# Substitutions in a nanobody against a Rudanella RelE/StbE toxin

The target was a RelE/StbE family mRNA interferase toxin from a Rudanella type II toxin-antitoxin system: MQYTIAWTENARDEIRAILDYMLDHWEDGVTNRLADEIQKVADQLSAFPYLGIQHERYSSLRLIRVKPYYRLLYTVVEEKKEVLILNVLDTRQQ

The starting binder was a 123-residue nanobody (VHH): QVQLQESGGGLVQAGGSLRLSCTTSGLTSSIQTISWFRQAPGEEREFVGAIILLIDRTDYADSVKGRFTISRDNAKNTFYLQMNSLKTEDTAVYYCAAARELKARRPEEMDYWGQGTQVTVSS

Computed backbone of the complex, before any changes:
């Protein structure tokens, strides 16, 4: 059974801001690789929704890495067979 | 199987408007852009505009900026090209195309093509 991937408005705004900035300031190859990595992780979650690591504080939330330095914060809505992406987090220090 | 089918072409007088549709099926997650191209008789295919699927960011050729708008309806798996203030120079066969590259703008960078729809703008 494949789960549907959904993005909250907040998460969509965050990824749009990241990709818009990169499209304006970086080589096409770098930005394309990030877009590919986002899609690869989404495909993984559609097949394996619990693949991400449980959040330390909120057990219903999970984190999964998007190379090179992002993570998706998400939850699984079992009633809808849906993976809901809540945030896109930048893991780089400064 | 990725398939693209254009529709909505026709005859329109200069200054008029026309909306083209590109109905898609089988789009894989590796497809990053949907683009519109056009080809006038004796010319090479020319980029018109594109939409980046992940973020709905649009970009247009200078010759159509401000007059053409790309949009989508995910429920219908359809992309639209709204063409306003049409000129006789816009007469061409219009194609939609899909690519795996975010900034693909040349015909050889497209992975899939529709069959095209004729737009004729009369003076």
């Amino acid at each position: 059974m494949q789960y549907t991937i959904a993005w909250t408005e907040n998460a969509r705004d965050e990824i749009r801001a990241i990709l818009d900035y990169m499209l304006d300031h970086w080589e096409d190859g770098v930005t394309n690789r990030l877009a590919d990595e986002i899609q690869k992780v989404a495909d993984q979650l559609s097949a394996f929704p619990y693949l991400g690591i449980q959040h330390e504080r909120y057990s219903s939330l999970r984190l999964i890495r998007v190379k090179p330095y992002y993570r998706l914060l998400y939850t699984v809505v079992e009633e809808k067979k849906e993976v809901l992406i809540l945030n896109v987090l930048d893991t780089r220090q400064q | 199987q990725v398939q693209l089918q254009e529709s909505g072409g026709g005859l329109v007088q200069a200054g008029g408007s026309l909306r083209l549709s590109c109905t898609t099926s089988g789009l894989t997650s590796s497809i990053q852009t949907i683009s519109w191209f056009r080809q006038a008789p004796g010319e090479e295919r020319e980029f018109v505009g594109a939409i980046i699927l992940l973020i709905d960011r649009t970009d247009y050729a200078d010759s159509v900026k401000g007059r053409f708008t790309i949009s989508r309806d995910n429920a219908k798996n359809t992309f639209y090209l709204q063409m306003n203030s049409l000129k006789t120079e816009d007469t061409a066969v219009y194609y939609c195309a899909a690519a795996r590259e975010l900034k693909a703008r040349r015909p050889e960078e497209m992975d899939y093509w529709g069959q095209g729809t004729q737009v004729t703008v009369s003076s």

The site lay on target helices between Arg12 and Asp43. It mixed nonpolar residues (Ile15, Leu19, Leu23, Ala35, Ile38) with aspartates (20, 24, 28, 36, 43) and other polar side chains.

All binding effects here came from structure prediction, not experiment, as did the structures themselves. Numbering is sequential along each chain and follows no antibody scheme. Each trial altered the incumbent, meaning the best binder so far, beginning with a design that could not be placed reliably on the target.

## Trial 1: p.Ser29Asn, p.Arg57Ser, p.Arg100Ser

The calculation disfavored these substitutions, one in each of the binder's CDR loops. Neither the variant nor the starting design had a dependable binding geometry, so contacts could not explain the result.

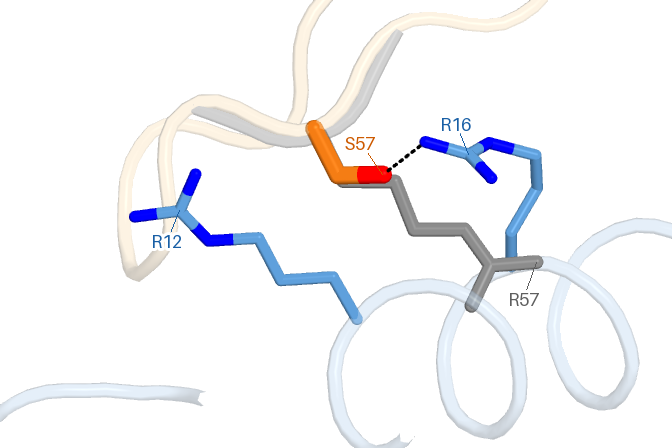
Binder p.Arg57Ser near target Arg12 and Arg16, with the old binder laid onto the new pose, the old side chain gray, the new one orange and target residues blue. In every panel, a dashed line is a polar contact in that particular model; the discussion ignores those that don't recur across predictions.

## Trial 2: p.Leu54Val, p.Ile55Phe, p.Arg57Asn

Predicted affinity was lower with this CDR2 set. It reshaped two hydrophobic side chains and removed a positive charge, but placement remained too uncertain to assign a cause.

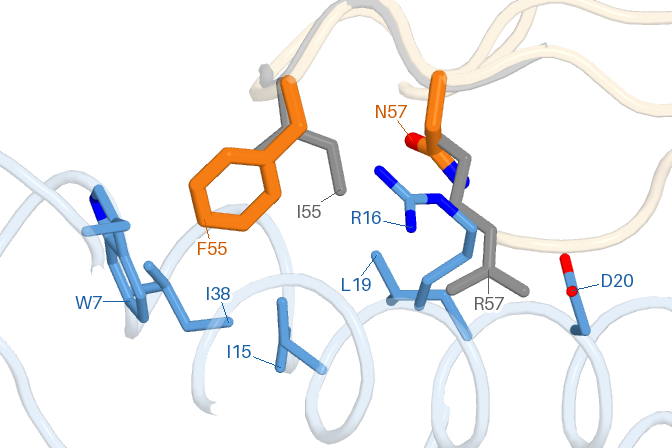
Binder p.Ile55Phe and p.Arg57Asn near target Ile15, Arg16, Leu19 and Asp20, with the old binder laid onto the new pose.

## Trial 3: p.Ile55Thr, p.Glu101Asn, p.Lys103His

This combination was also disfavored by the calculation. Again there was no trustworthy interface to inspect, and the starting design stayed the incumbent.

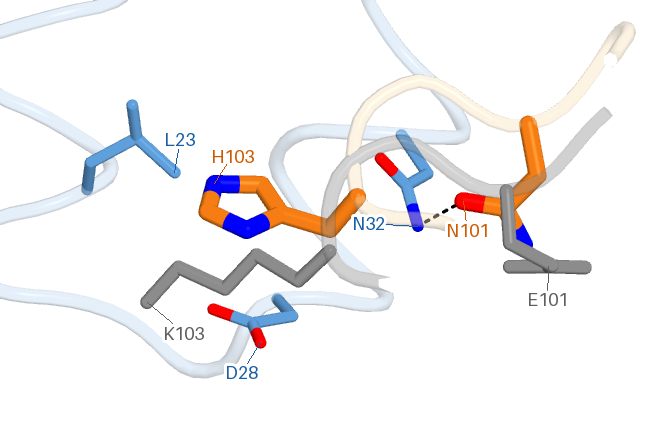
Binder p.Lys103His and p.Glu101Asn with target Leu23, Asp28 and Asn32.

## Trial 4: p.Ile52Val, p.Leu54Met, p.Met110Leu

Predicted affinity was higher, and all three substitutions were carried forward. The nanobody now had a well-defined position, with its Met54 in CDR2 lying against target Leu19, Ala35 and Ile38. Binder Val52 only grazed target Leu23, and binder Leu110 made no consistent contact. Methionine's long, flexible side chain plausibly suited that hydrophobic patch, although the trial did not isolate it.

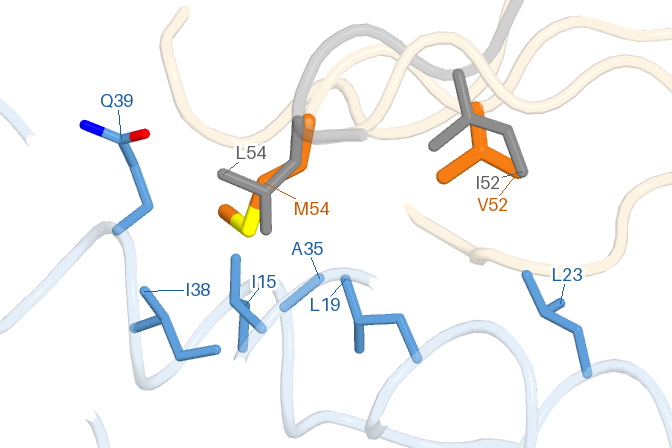
Binder p.Leu54Met and p.Ile52Val with target Leu19, Leu23, Ala35 and Ile38.

## Trial 5: p.Ile55Gln, p.Leu102Glu

The calculation strongly disfavored this pair. In the incumbent, Ile55 had rested against target Arg16 and Leu19, with a backbone hydrogen bond to Arg16, while binder Leu102 met target Trp26 and Ala35. The variant could no longer be placed reliably. Burying an amide or a carboxylate without polar partners is costly, so either substitution could have been responsible.

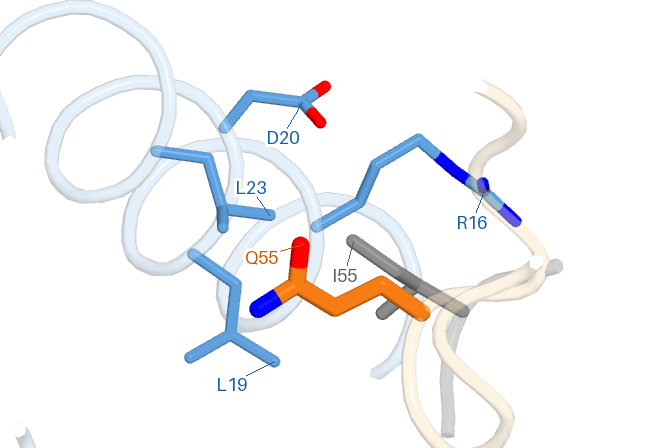
Binder p.Ile55Gln near target Arg16 and Leu19, with the variant laid onto the earlier design's pose.

## Trial 6: p.Gln32His

This single CDR1 substitution was favored by the calculation and joined the incumbent. Like the glutamine, binder His32 touched target Ala35, but it added a hydrogen bond to target Asp36. The ring probably presented a donor to that carboxylate in a better position.

Other contacts shifted too and may have contributed. Binder Met54 and Ile55 reached target Ile15, binder Arg100 gained a backbone hydrogen bond to target Asn32, and binder Leu102 and Lys103 lost their packing against target Trp26.

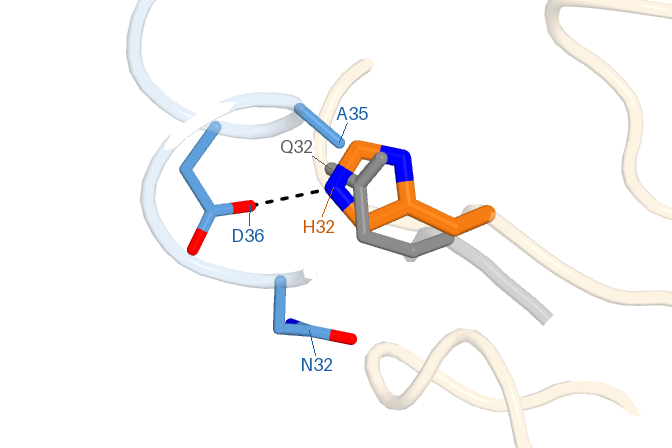
Binder p.Gln32His with target Asn32, Ala35 and Asp36.

## Trial 7: p.Met54Gln, p.Glu101Ser, p.Lys103Arg

Predicted affinity was far lower, and the binding geometry became uncertain. Binder Met54 had covered target Ile15, Leu19, Ala35 and Ile38. Binder Glu101 had only brushed target Asn32, while binder Lys103 had engaged target Leu23 and Asp28. A polar glutamine in the hydrophobic patch was the likeliest culprit, though the other two changes could not be excluded.

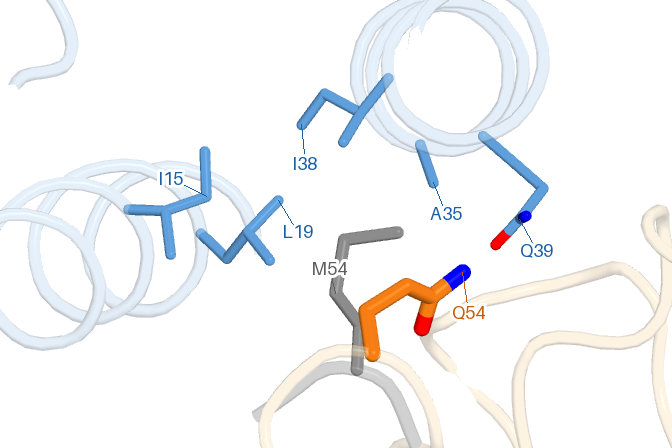
Binder p.Met54Gln with target Ile15, Leu19, Ala35 and Ile38.

## Trial 8: p.Lys103Arg, p.Leu110Ile

The calculation favored this CDR3 pair, making it the new incumbent. Binder Arg103 kept the lysine's packing against target Leu23 and its hydrogen bond to that residue's backbone. It traded a salt bridge with target Asp28 for a hydrogen bond to the backbone of target Trp26, consistent with arginine's ability to donate in several directions. Binder position 110 had no persistent contact before or after, but an indirect contribution remained possible.

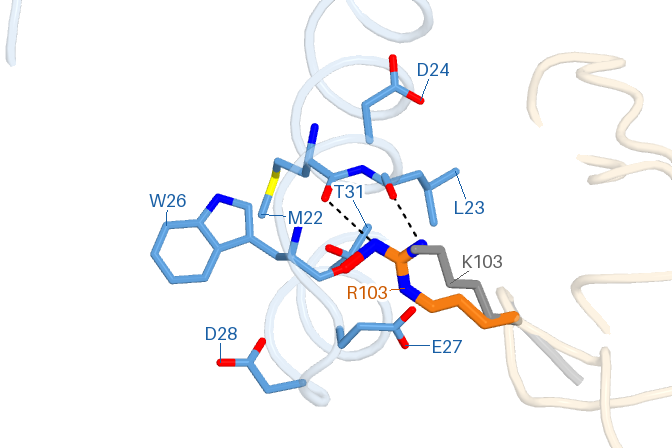
Binder p.Lys103Arg with target Leu23, Trp26 and Asp28.

## Trial 9: p.Ser29Gly, p.Ile55Arg, p.Arg103Gln

These substitutions gave much lower predicted affinity and no reliable placement. Glycine removed the hydroxyl of binder Ser29, a residue that had touched target Gln39 and hydrogen-bonded to target Asp43. Arginine put a positive charge where binder Ile55 had met target Ile15, Arg16 and Leu19. The shorter glutamine may have failed to reach the target backbone at Leu23 and Trp26. Any of these could have hurt.

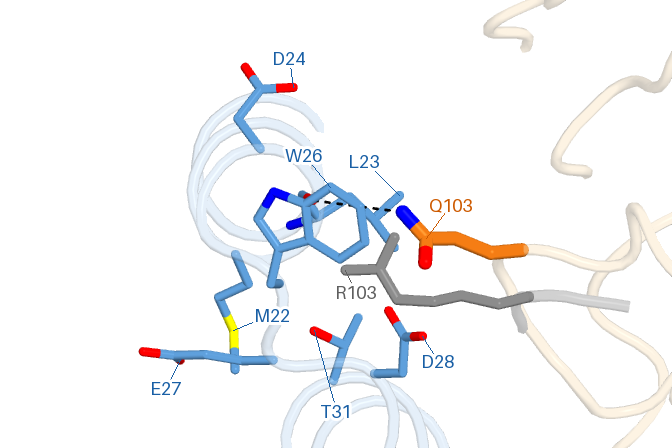
Binder p.Arg103Gln with target Leu23, Trp26 and Asp28.

## Trial 10: p.Met54Leu, p.Arg100Lys

The pair was heavily disfavored by the calculation. Binder Leu54 still met target Leu19 and Ile38 but lacked methionine's contacts with Ile15 and Ala35. Binder Lys100 preserved the backbone hydrogen bond to target Asn32, while binder Arg103 lost its bond to target Trp26. The reduced packing suggested that position 54 needed reach as well as hydrophobicity, although losing Arg100 may also have mattered.

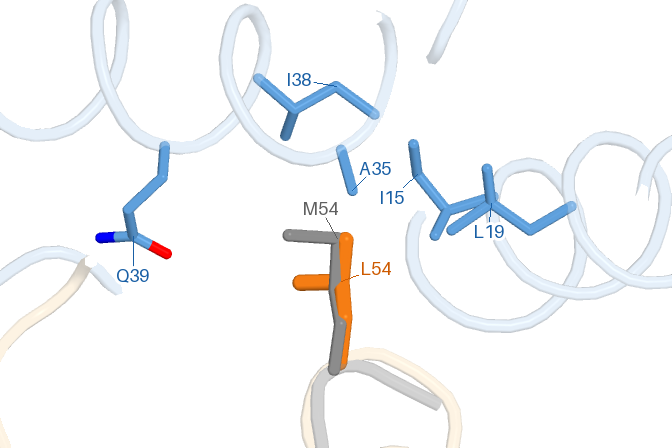
Binder p.Met54Leu with target Ile15, Leu19, Ala35 and Ile38.

## Trial 11: p.Asp56Ser

Predicted affinity was essentially unchanged, and the incumbent kept Asp56. Neither side chain made lasting contact with the target, which probably explained this tolerance in the middle of a binding loop.

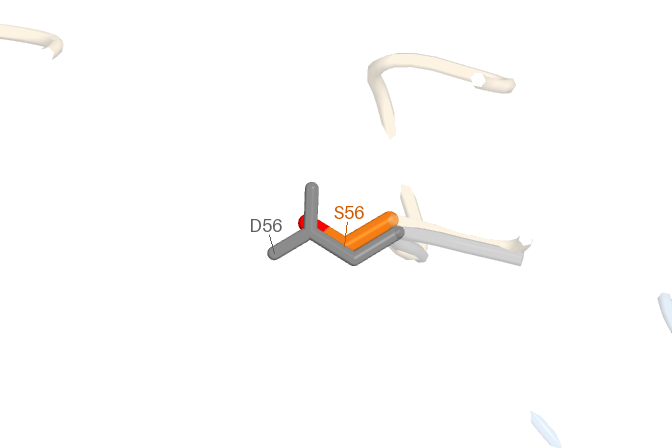
Binder p.Asp56Ser, with no target residue close enough to be drawn.

## Trial 12: p.Val52Ile, p.Arg57Ser, p.Glu101Met

The calculation disfavored this set. Binder Arg57 had formed salt bridges with target Asp20 and Asp24, hydrogen-bonded to the Asp20 backbone and leaned against target Leu23. Serine managed only a glancing contact with target Arg16. Binder positions 52 and 101 made little or no contact in either design, so losing the arginine network seemed the likeliest cause. Binder Arg103 also exchanged its bond to target Trp26 for a salt bridge with target Asp24.

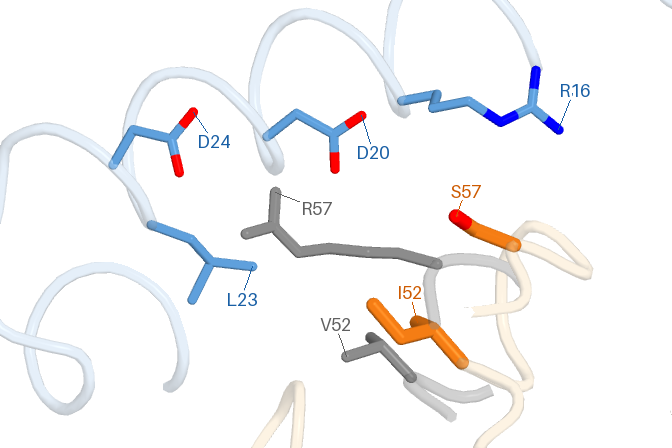
Binder p.Arg57Ser and p.Val52Ile with target Arg16, Asp20, Leu23 and Asp24.

## Trial 13: p.Ile55Gln, p.Arg57His

Predicted affinity fell sharply, and the nanobody lost its defined position. Glutamine presumably fitted target Ile15 and Leu19 less well than isoleucine had. Histidine, shorter than arginine and mostly neutral, was unlikely to bridge target Asp20 and Asp24. The two effects could not be separated.

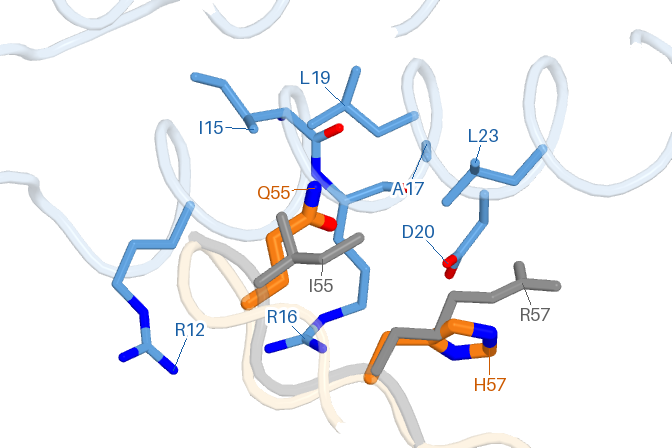
Binder p.Ile55Gln and p.Arg57His near target Ile15, Arg16, Leu19 and Asp20, with the variant laid onto the earlier design's pose.

## Trial 14: p.Thr33Ser, p.Glu101Leu, p.Arg103Lys

Higher predicted affinity made this variant the incumbent. Binder Lys103 regained its packing and salt bridge with target Asp28 and held on to target Leu23, giving up the bond to target Trp26. Binder position 33 still had no stable contact, and Leu101 skimmed target Asn32 as the glutamate had. Removing a negative charge near an acidic surface may have helped, but the contacts did not settle the cause. Arginine and lysine at 103 had now each appeared in a favored combination.

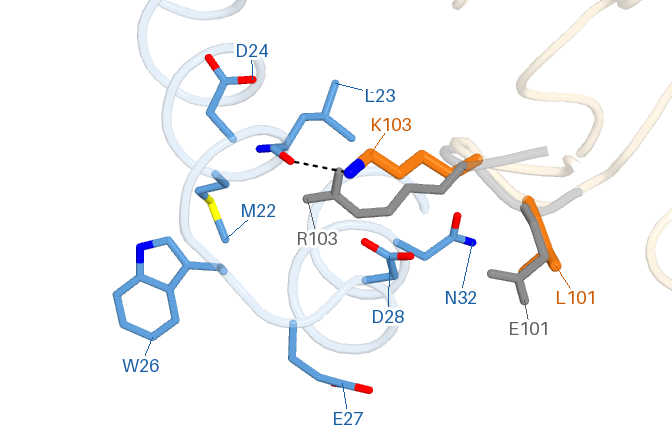
Binder p.Arg103Lys and p.Glu101Leu with target Leu23, Trp26, Asp28 and Asn32.

## Trial 15: p.Arg100Trp, p.Leu101Glu, p.Lys103Arg

This trio was strongly disfavored by the calculation, for reasons the contacts did not reveal. Binder Trp100 kept the backbone hydrogen bond to target Asn32, binder Glu101 stayed marginal, and binder Arg103 matched the lysine's interactions with target Leu23 and Asp28. One possibility was electrostatic, since the loop lost a positive charge and gained a negative one near several target aspartates.

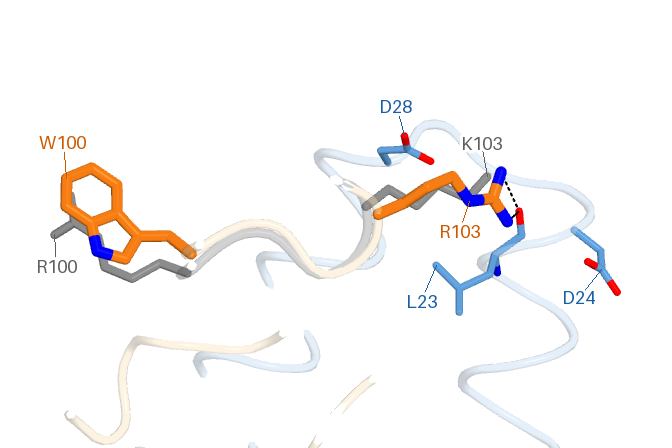
Binder p.Lys103Arg and p.Arg100Trp with target Leu23, Asp24 and Asp28.

## Trial 16: p.Leu102Thr

Predicted affinity was far lower with this substitution alone. Binder Leu102 had nestled among target Leu23, Thr31, Asn32 and Ala35. Threonine retained the backbone hydrogen bond to Asn32 but none of the packing, suggesting that it was too short and polar to fill the space.

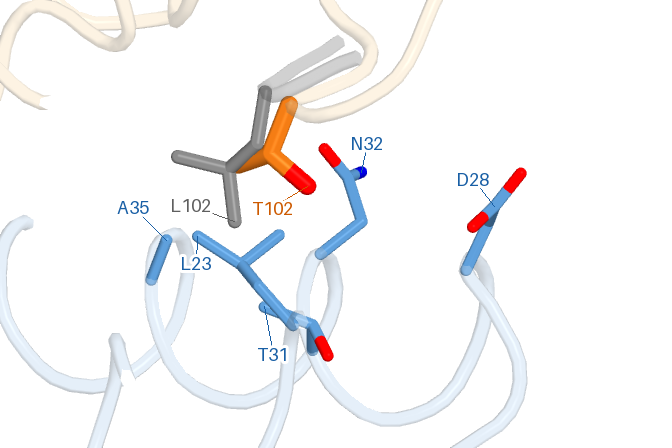
Binder p.Leu102Thr with target Leu23, Thr31, Asn32 and Ala35.

## The resulting design and the target's preferences

The best design came from trial 14: QVQLQESGGGLVQAGGSLRLSCTTSGLTSSIHSISWFRQAPGEEREFVGAIVLMIDRTDYADSVKGRFTISRDNAKNTFYLQMNSLKTEDTAVYYCAAARLLKARRPEEIDYWGQGTQVTVSS

Its predicted affinity was far higher than that of the start, and its interface was modelled with confidence. It carried p.Gln32His, p.Thr33Ser, p.Ile52Val, p.Leu54Met, p.Glu101Leu and p.Met110Ile.

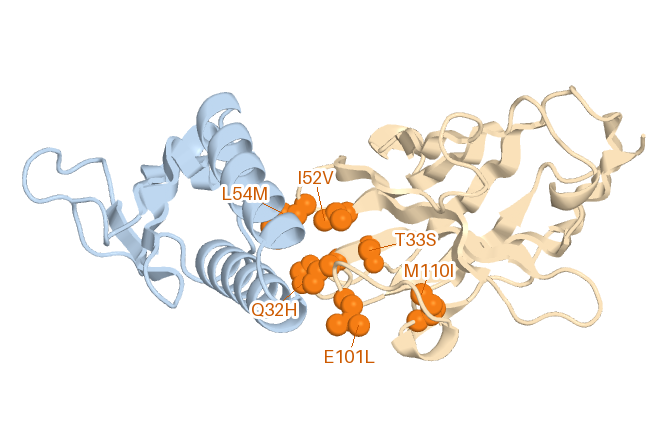
The whole final complex, with the target pale blue, the binder pale orange and side chains that differ from the start as orange spheres.

The predictions favored a hydrophobic center built from three binder residues: Met54 against target Leu19, Ala35 and Ile38; Ile55 against target Ile15, Arg16 and Leu19; and Leu102 against target Leu23, Thr31, Asn32 and Ala35. Around it, they favored partners for the target's aspartates. On the binder, Arg57 paired with Asp20 and Asp24, Lys103 paired with Asp28, and His32 and Ser29 hydrogen-bonded to Asp36 and Asp43 respectively. Arginine also served at 103. Of these positions, only 32 and 102 were tested alone, so the other preferences were inferred from contacts and combined substitutions.

The calculation disfavored variants with polar or charged side chains at binder positions 54, 55 or 102, leucine in place of Met54, or loss of the positive charge at 57 or 103. Every set that replaced binder Arg100 was also disfavored, although its only modelled contact was a backbone hydrogen bond. Binder position 56, which had no lasting target contact, tolerated serine.